Mutational analysis of a minibinder against a bacteriophage protein

The target was a bacteriophage protein with the sequence: MSCDKKRLAFVYLFEYKYMQSDEKPLFWVGSSKKDLCALPAEVRQFFGHALDVAQRGSHHQAAKVLRSFGGAGVLEIVEDDAAGTYRAVYTVRYREAVFVLHCFQKKSKCGIATPSEEMDIVRSRLKVVEILAKELRSGKTYH

The starting design was a 73-residue minibinder: PTPMAIVLKELIDDPEFFNFLSKDMQKRLRDFYNLQVRKGGNLNEKERETGHDFLYDFIVEMMEFFEEQAKKQ

Structure prediction before any mutation:
Amino acid sequence: MSCDKKRLAFVYLFEYKYMQSDEKPLFWVGSSKKDLCALPAEVRQFFGHALDVAQRGSHHQAAKVLRSFGGAGVLEIVEDDAAGTYRAVYTVRYREAVFVLHCFQKKSKCGIATPSEEMDIVRSRLKVVEILAKELRSGKTYH
Amino acid sequence: PTPMAIVLKELIDDPEFFNFLSKDMQKRLRDFYNLQVRKGGNLNEKERETGHDFLYDFIVEMMEFFEEQAKKQ
Repeated sequence: MSCDKKRLAFVYLFEYKYMQSDEKPLFWVGSSKKDLCALPAEVRQFFGHALDVAQRGSHHQAAKVLRSFGGAGVLEIVEDDAAGTYRAVYTVRYREAVFVLHCFQKKSKCGIATPSEEMDIVRSRLKVVEILAKELRSGKTYH
Repeated sequence: PTPMAIVLKELIDDPEFFNFLSKDMQKRLRDFYNLQVRKGGNLNEKERETGHDFLYDFIVEMMEFFEEQAKKQ
């Protein structure tokens, strides 16, 4: 089965599962759902609320644009907790879905999770999102 | 066969994709395919709920597959 056929299968299944309401569906890229589910409960609730706001076509007051990703379409939301600072990165630029790209804790021990490593994950996942969003817009379907 | 059954069958029959899936997901994919074939797409409410729960997890694994393919370029 060609890669194009697998992408068409994705489009069919995505439309079957998600495209039945006025709200944008929420789609978890890579391990982002697992990573968010591993966060402290209060952080999960805060990020879940921010994602729900994005699904309704708005943005959470605390969300910040990550301008290095070409404008106003990629957002970061940050929540502090006793154990550290947590971040979630997601898109609002696509009408097809809110894509949750990455969730992580910025660990400091004077140390630094290097921002570039986490942003490389975001960039890689965004490349895949661009491809799949293009397929969703194409309107190709199985018969 | 229904369009859903055709799509699921083609994914099951694609070794590159199918072998990427966890063993649990392989079983769930086959089970949902068999359900679709047996019912001709006429799922009851409980079966539709089970299908949506499966699809929620399955579409995530499909995205992971595309991520891995993109890394290989």

All structures and changes in binding described here were predicted computationally, and none was measured experimentally.

The first candidate carried Leu11Ile, which left predicted binding essentially unchanged. In the binder's first helix, Leu11 had rested against target Met1 and Ala9, whereas isoleucine only grazed these and Leu13. The site appeared to tolerate either hydrophobic shape, and the starting sequence remained the working design.

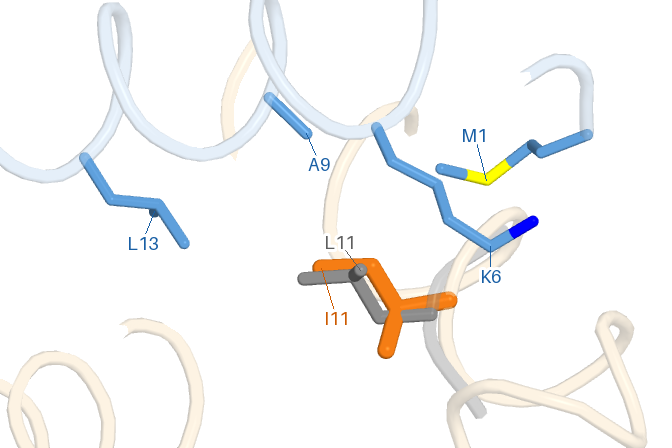
Leu11Ile, with the old side chain in gray, the new one in orange, and target Met1, Lys6, Ala9 and Leu13 in blue. These views use one predicted model apiece and draw its polar contacts as dashes; the text goes by what most predictions agree on, which may be fewer bonds.

Tyr56Glu, in the fourth helix, improved predicted binding. The tyrosine had lain against target Lys17 and Lys33 and hydrogen-bonded to Trp28 and Lys33. Glutamate replaced these contacts with a salt bridge to Lys33, suggesting that a complementary charge suited this site better than an aromatic ring. Although binder Glu67 lost its salt bridge to target Arg125, the candidate became the working design.

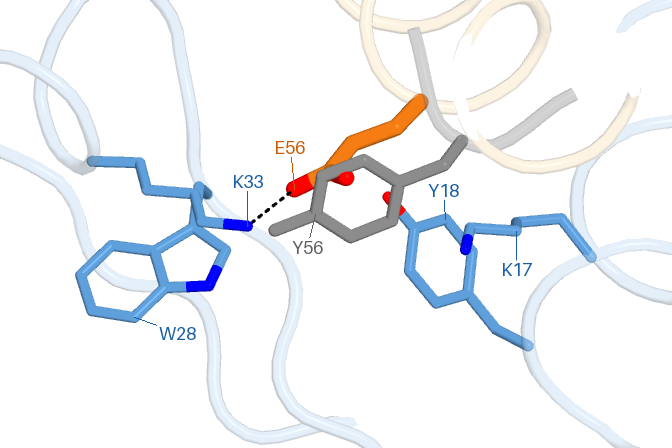
Tyr56Glu beside target Lys17, Tyr18, Trp28 and Lys33.

Together, Asp14Glu and Glu16Lys greatly reduced predicted binding. The loop residue Asp14 had touched target Met1 and formed a salt bridge with Lys6, which the longer glutamate only brushed. Binder Lys16 made no lasting contact, and Glu10 lost its interactions with target Met1 and Lys5. Disturbed charge pairing was a plausible cause, and the pair was discarded.

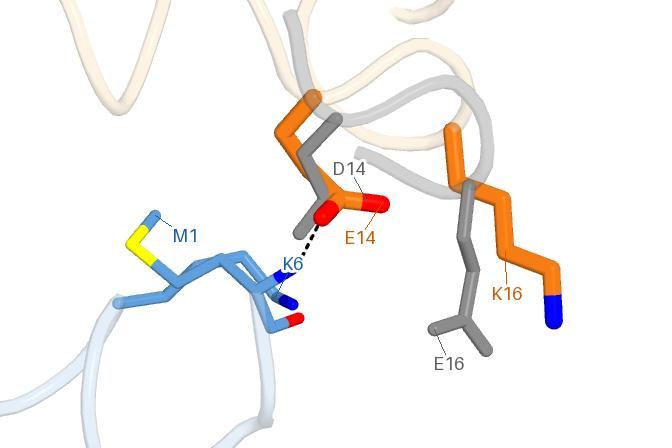
Asp14Glu and Glu16Lys with target Met1 and Lys6.

With Glu67Ala and Gln69Leu, predicted binding was reduced, and neither was kept. Alanine retained little of the glutamate's contact with target Val128, while position 69 remained at the margin of target Cys3. Binder Glu10 and Leu55 also lost interactions with target Lys5 and Leu13, respectively. The cost could not be assigned to either mutation alone.

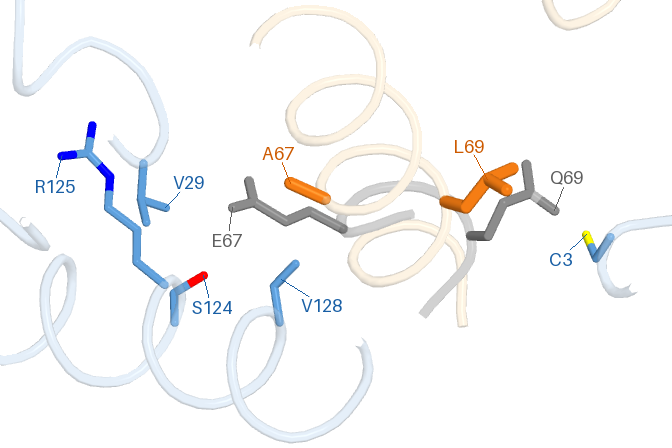
Glu67Ala and Gln69Leu with target Cys3, Val29, Ser124, Arg125 and Val128.

The candidate combining Met62Ser and Phe65Trp showed sharply reduced predicted binding and was rejected. Met62 had covered target Ala9 and Phe10, and Phe65 had lain along Lys6. The mutant could not be placed reliably on the target, so lost hydrophobic contact from serine and crowding by tryptophan remained conjectures.

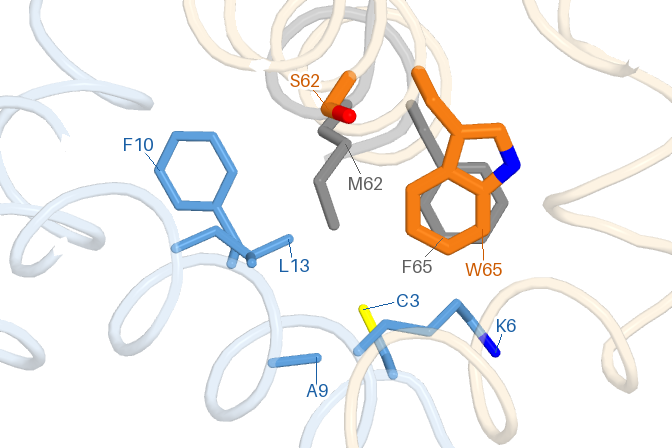
Met62Ser and Phe65Trp near target Lys6, Ala9 and Phe10.

Phe66Tyr with Glu67Asp reduced predicted binding severely and was set aside. Phe66 had nestled among target Lys6, Arg7, Phe10 and Leu132, with binder Glu67 against target Val128. Burying a tyrosine hydroxyl may have been costly, but no dependable complex emerged to support this.

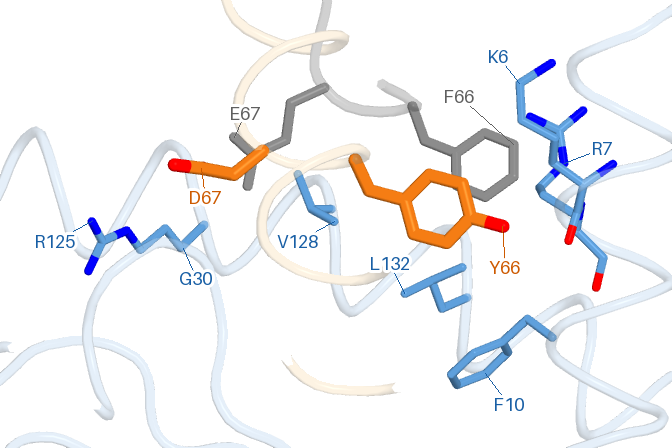
Phe66Tyr and Glu67Asp with target Lys6, Arg7, Phe10, Val128 and Leu132.

The single mutation Phe66Val caused a large reduction in predicted binding and was not retained. The binder's placement became uncertain. Valine is hydrophobic but much smaller than phenylalanine, and probably could not fill the space between target Phe10, Leu132 and the aliphatic portions of Lys6 and Arg7.

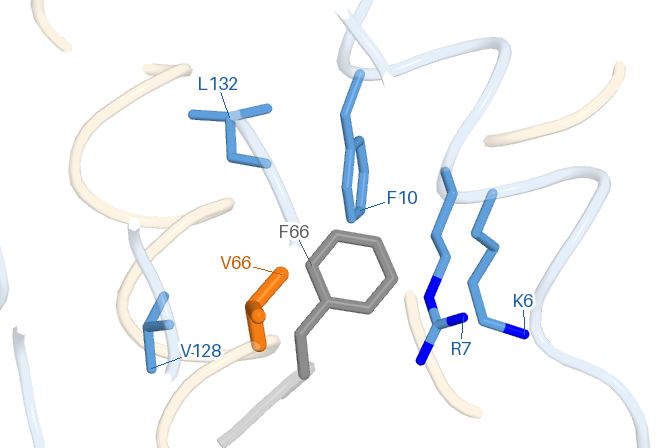
Phe66Val among target Lys6, Arg7, Phe10, Val128 and Leu132.

On its own, Glu67Asp reduced predicted binding. Aspartate exchanged contact with target Val128 for contact with Gly30 and a salt bridge to Arg125. The binder shifted, gaining interactions with target Lys17, Gly30 and Phe99, but its Glu56 lost the bridge to target Lys33 and its Ile59 drew away from target Phe10 and Leu13. These losses apparently outweighed the gains, and Glu67 stayed.

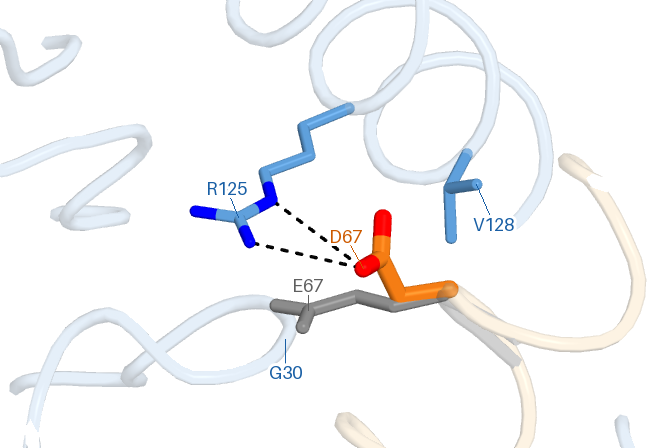
Glu67Asp with target Gly30, Arg125 and Val128, the old binder superimposed on the new pose.

When Phe58Tyr was introduced, predicted binding was greatly reduced. Phe58 had leaned on target Leu13, and the added hydroxyl may have been poorly accommodated in nonpolar surroundings, although the mutant complex was too uncertain to show this. Phenylalanine was retained.

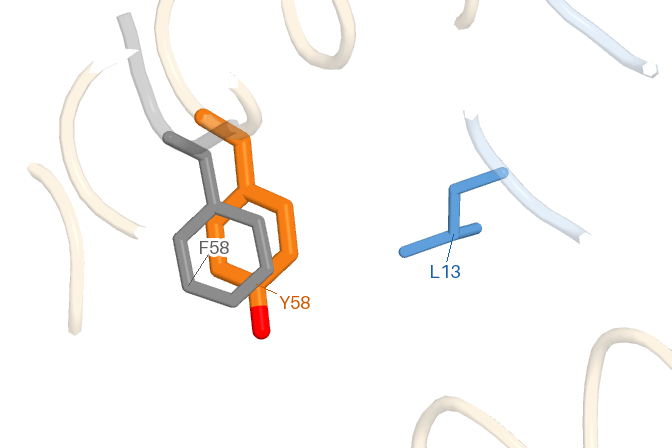
Phe58Tyr next to target Leu13.

Ile59Leu improved predicted binding substantially and entered the working design. Isoleucine had occupied a largely hydrophobic patch formed by target Phe10, Leu13, Phe14, Lys17, Tyr18 and Phe27, and leucine met the same residues except Tyr18. The contacts alone therefore did not explain the gain. Leucine, which branches farther from the backbone, may have fitted more comfortably or better supported the helix.

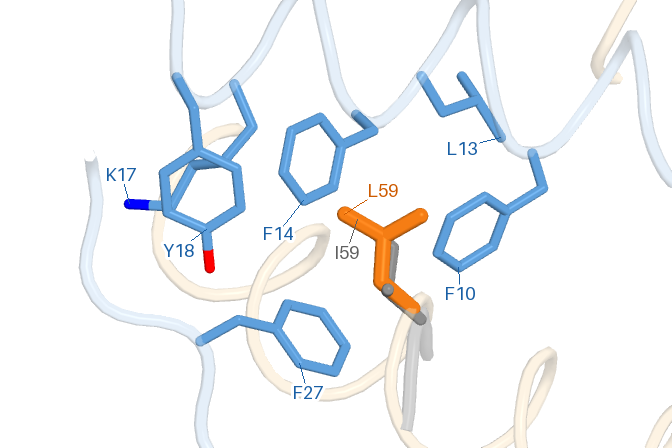
Ile59Leu among target Phe10, Leu13, Phe14, Lys17, Tyr18 and Phe27.

After Pro3Gln, predicted binding was about the same. Glutamine preserved the proline's contact with target Tyr12 and added a hydrogen bond to the backbone of Tyr142. That bond brought no evident benefit, and the working design kept Pro3 at this step.

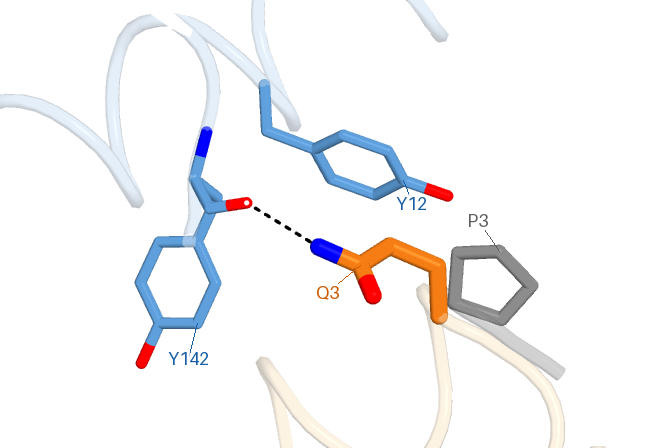
Pro3Gln with target Tyr12 and Tyr142.

A candidate bearing Leu8Lys, Glu56Arg and Leu59Phe had greatly reduced predicted binding and was dropped. It yielded no trustworthy arrangement, and each mutation offered a possible cause. Lysine put a charge where Leu8 had skimmed target Leu13, arginine could repel target Lys33, and phenylalanine might overfill the patch around target Phe10 and Phe27.

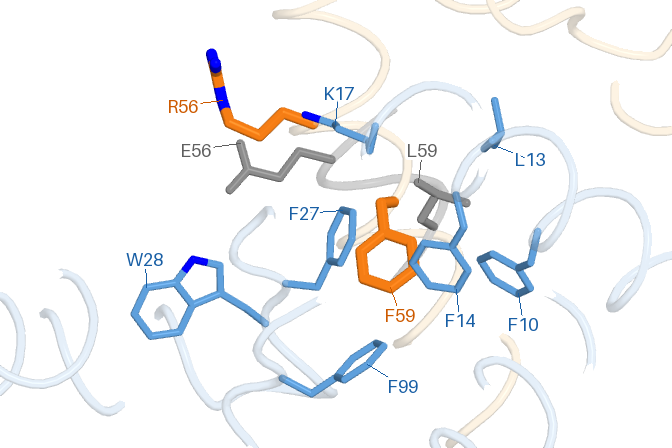
Leu59Phe and Glu56Arg with target Phe10, Leu13, Phe14, Lys17, Phe27 and Trp28.

Pairing His52Asp with Ala70Leu improved predicted binding, and both were carried forward. Aspartate gave up the histidine's hydrogen bond to the backbone of target Lys17 but stayed against that residue, where a negative charge may have helped. Leu70 reached target Ile131, whereas alanine had made no persistent contact. Either change, or both, could have accounted for the gain.

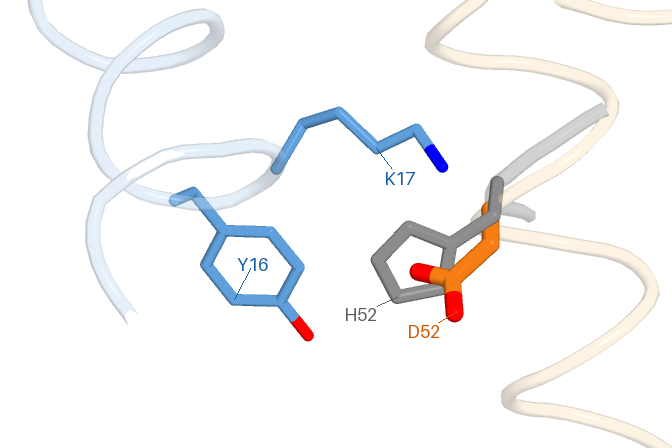
His52Asp beside target Tyr16 and Lys17.

The reversions Glu56Tyr and Leu70Ala together reduced predicted binding markedly and were not adopted. Tyrosine lay against target Lys17, Trp28 and Lys33 but could not form the salt bridge, and alanine no longer reached Ile131. This agreed with the earlier preference for Glu56, without isolating the contribution of Leu70.

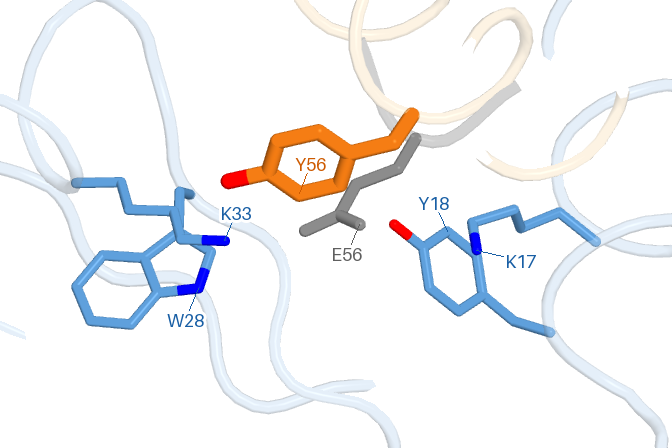
Glu56Tyr with target Lys17, Tyr18, Trp28 and Lys33.

With Pro3Gln, Asn19Arg and Glu67Gln, predicted binding improved, giving a new working design. Gln3 again hydrogen-bonded to the backbone of target Tyr142, while position 19, in the second helix, had no stable target contact before or after. Gln67 stayed against target Val128 but lost the glutamate's interactions with Ser124. Since Pro3Gln alone had been neutral, the other mutations or the combination may have mattered, but the contacts gave no clear explanation.

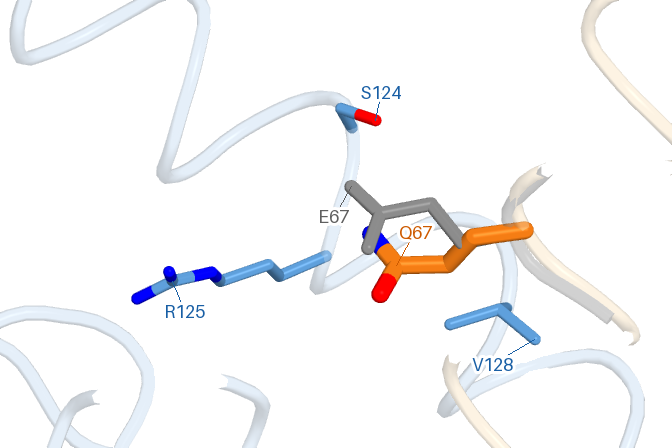
Glu67Gln near target Ser124, Arg125 and Val128.

Phe17Pro made no appreciable difference to predicted binding and was not taken forward. Like phenylalanine, proline touched target Lys6, although binder Met62 lost contact with target Ala9. An aromatic ring seemed dispensable at this position in the second helix.

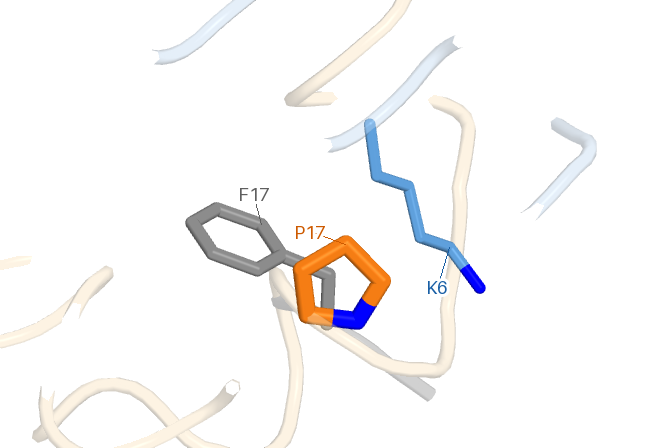
Phe17Pro beside target Lys6.

In the Val60Leu candidate, predicted binding was reduced. Valine had sat closely against target Phe27 and Gly30, whereas leucine made only glancing contacts from Phe27 through Gly30. The compact valine probably fitted better against this strand and loop, and it was kept.

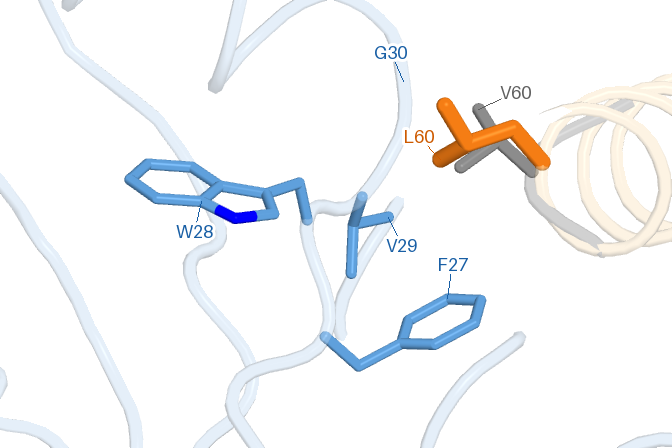
Val60Leu along target Phe27, Trp28, Val29 and Gly30.

Leu8Val combined with Glu10Met reduced predicted binding, so the working design stood. Valine lost the light contact with target Leu13. Methionine still touched target Lys5 and Tyr142, but without the glutamate's salt bridge and hydrogen bond, and other contacts with target Met1 and Leu13 disappeared. Losing the polar interactions may have contributed, though the mutations were not separated.

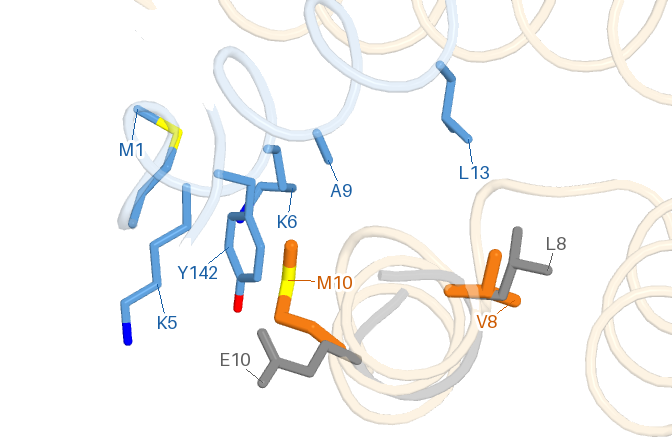
Glu10Met and Leu8Val with target Met1, Lys5, Leu13 and Tyr142.

Glu56Tyr, Met62Leu and Glu64Tyr together produced a large reduction in predicted binding and were rejected. Tyr56 traded the salt bridge for packing and hydrogen bonds at target Trp28 and Lys33, and Leu62 kept target Phe10 but lost Ala9. Tyr64 hydrogen-bonded to the backbone of target Gly30 and Ser31, where glutamate had hardly made contact. Binder Phe17 and Leu55 also parted from target Lys6 and Leu13, respectively. The new bonds apparently did not compensate.

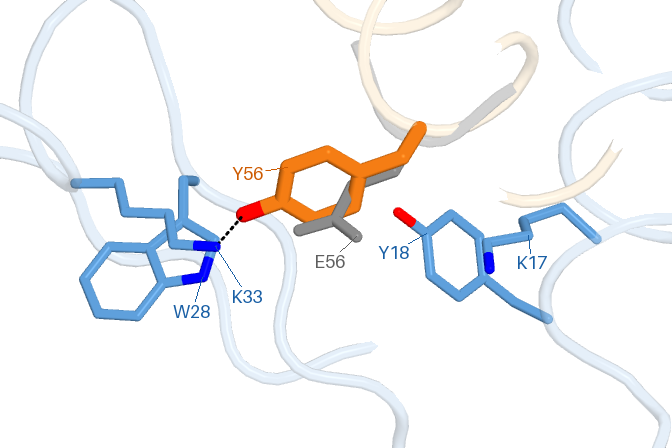
Glu56Tyr near target Lys17, Tyr18, Trp28 and Lys33.

The best design overall carried Pro3Gln, Asn19Arg, His52Asp, Tyr56Glu, Ile59Leu, Glu67Gln and Ala70Leu. Its predicted binding was greatly improved over the start, and its interface was modelled with confidence.

Its sequence was: PTQMAIVLKELIDDPEFFRFLSKDMQKRLRDFYNLQVRKGGNLNEKERETGDDFLEDFLVEMMEFFQEQLKKQ

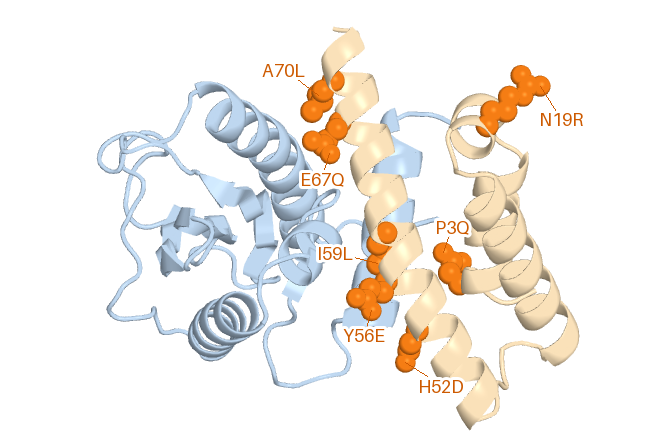
The final complex, with the target in pale blue, the binder in pale orange and side chains that differ from the start as orange spheres.

Overall, the predictions favored a closely fitted hydrophobic face on the binder's fourth helix, set against target Phe10, Leu13, Phe27 and Leu132. Single mutations supported leucine at binder position 59, phenylalanine at 58 and 66, and the compact valine at 60. Met62, Met63 and Phe65 completed this face, and Leu70 extended it toward target Ile131, though none of these was tested alone. On the first helix, binder Met4, Val7 and Leu11 added nonpolar contact around target Ala9, Tyr12 and Leu13.

Around this core, the predictions favored acidic side chains facing the target's lysines. The clearest case was binder Glu56 with target Lys33, while combined mutations suggested similar roles for binder Glu10, Asp14 and Asp52 opposite target Lys5, Lys6 and Lys17. Binder position 67 accepted neutral glutamine and did not appear to need a salt bridge to target Arg125, and positions 3, 11 and 17 tolerated the substitutions tried. The predictions argued against shrinking Phe66, adding a hydroxyl to Phe58, enlarging Val60, shortening Glu67 to aspartate, or giving up established packing and lysine pairing for new polar contacts at the edge.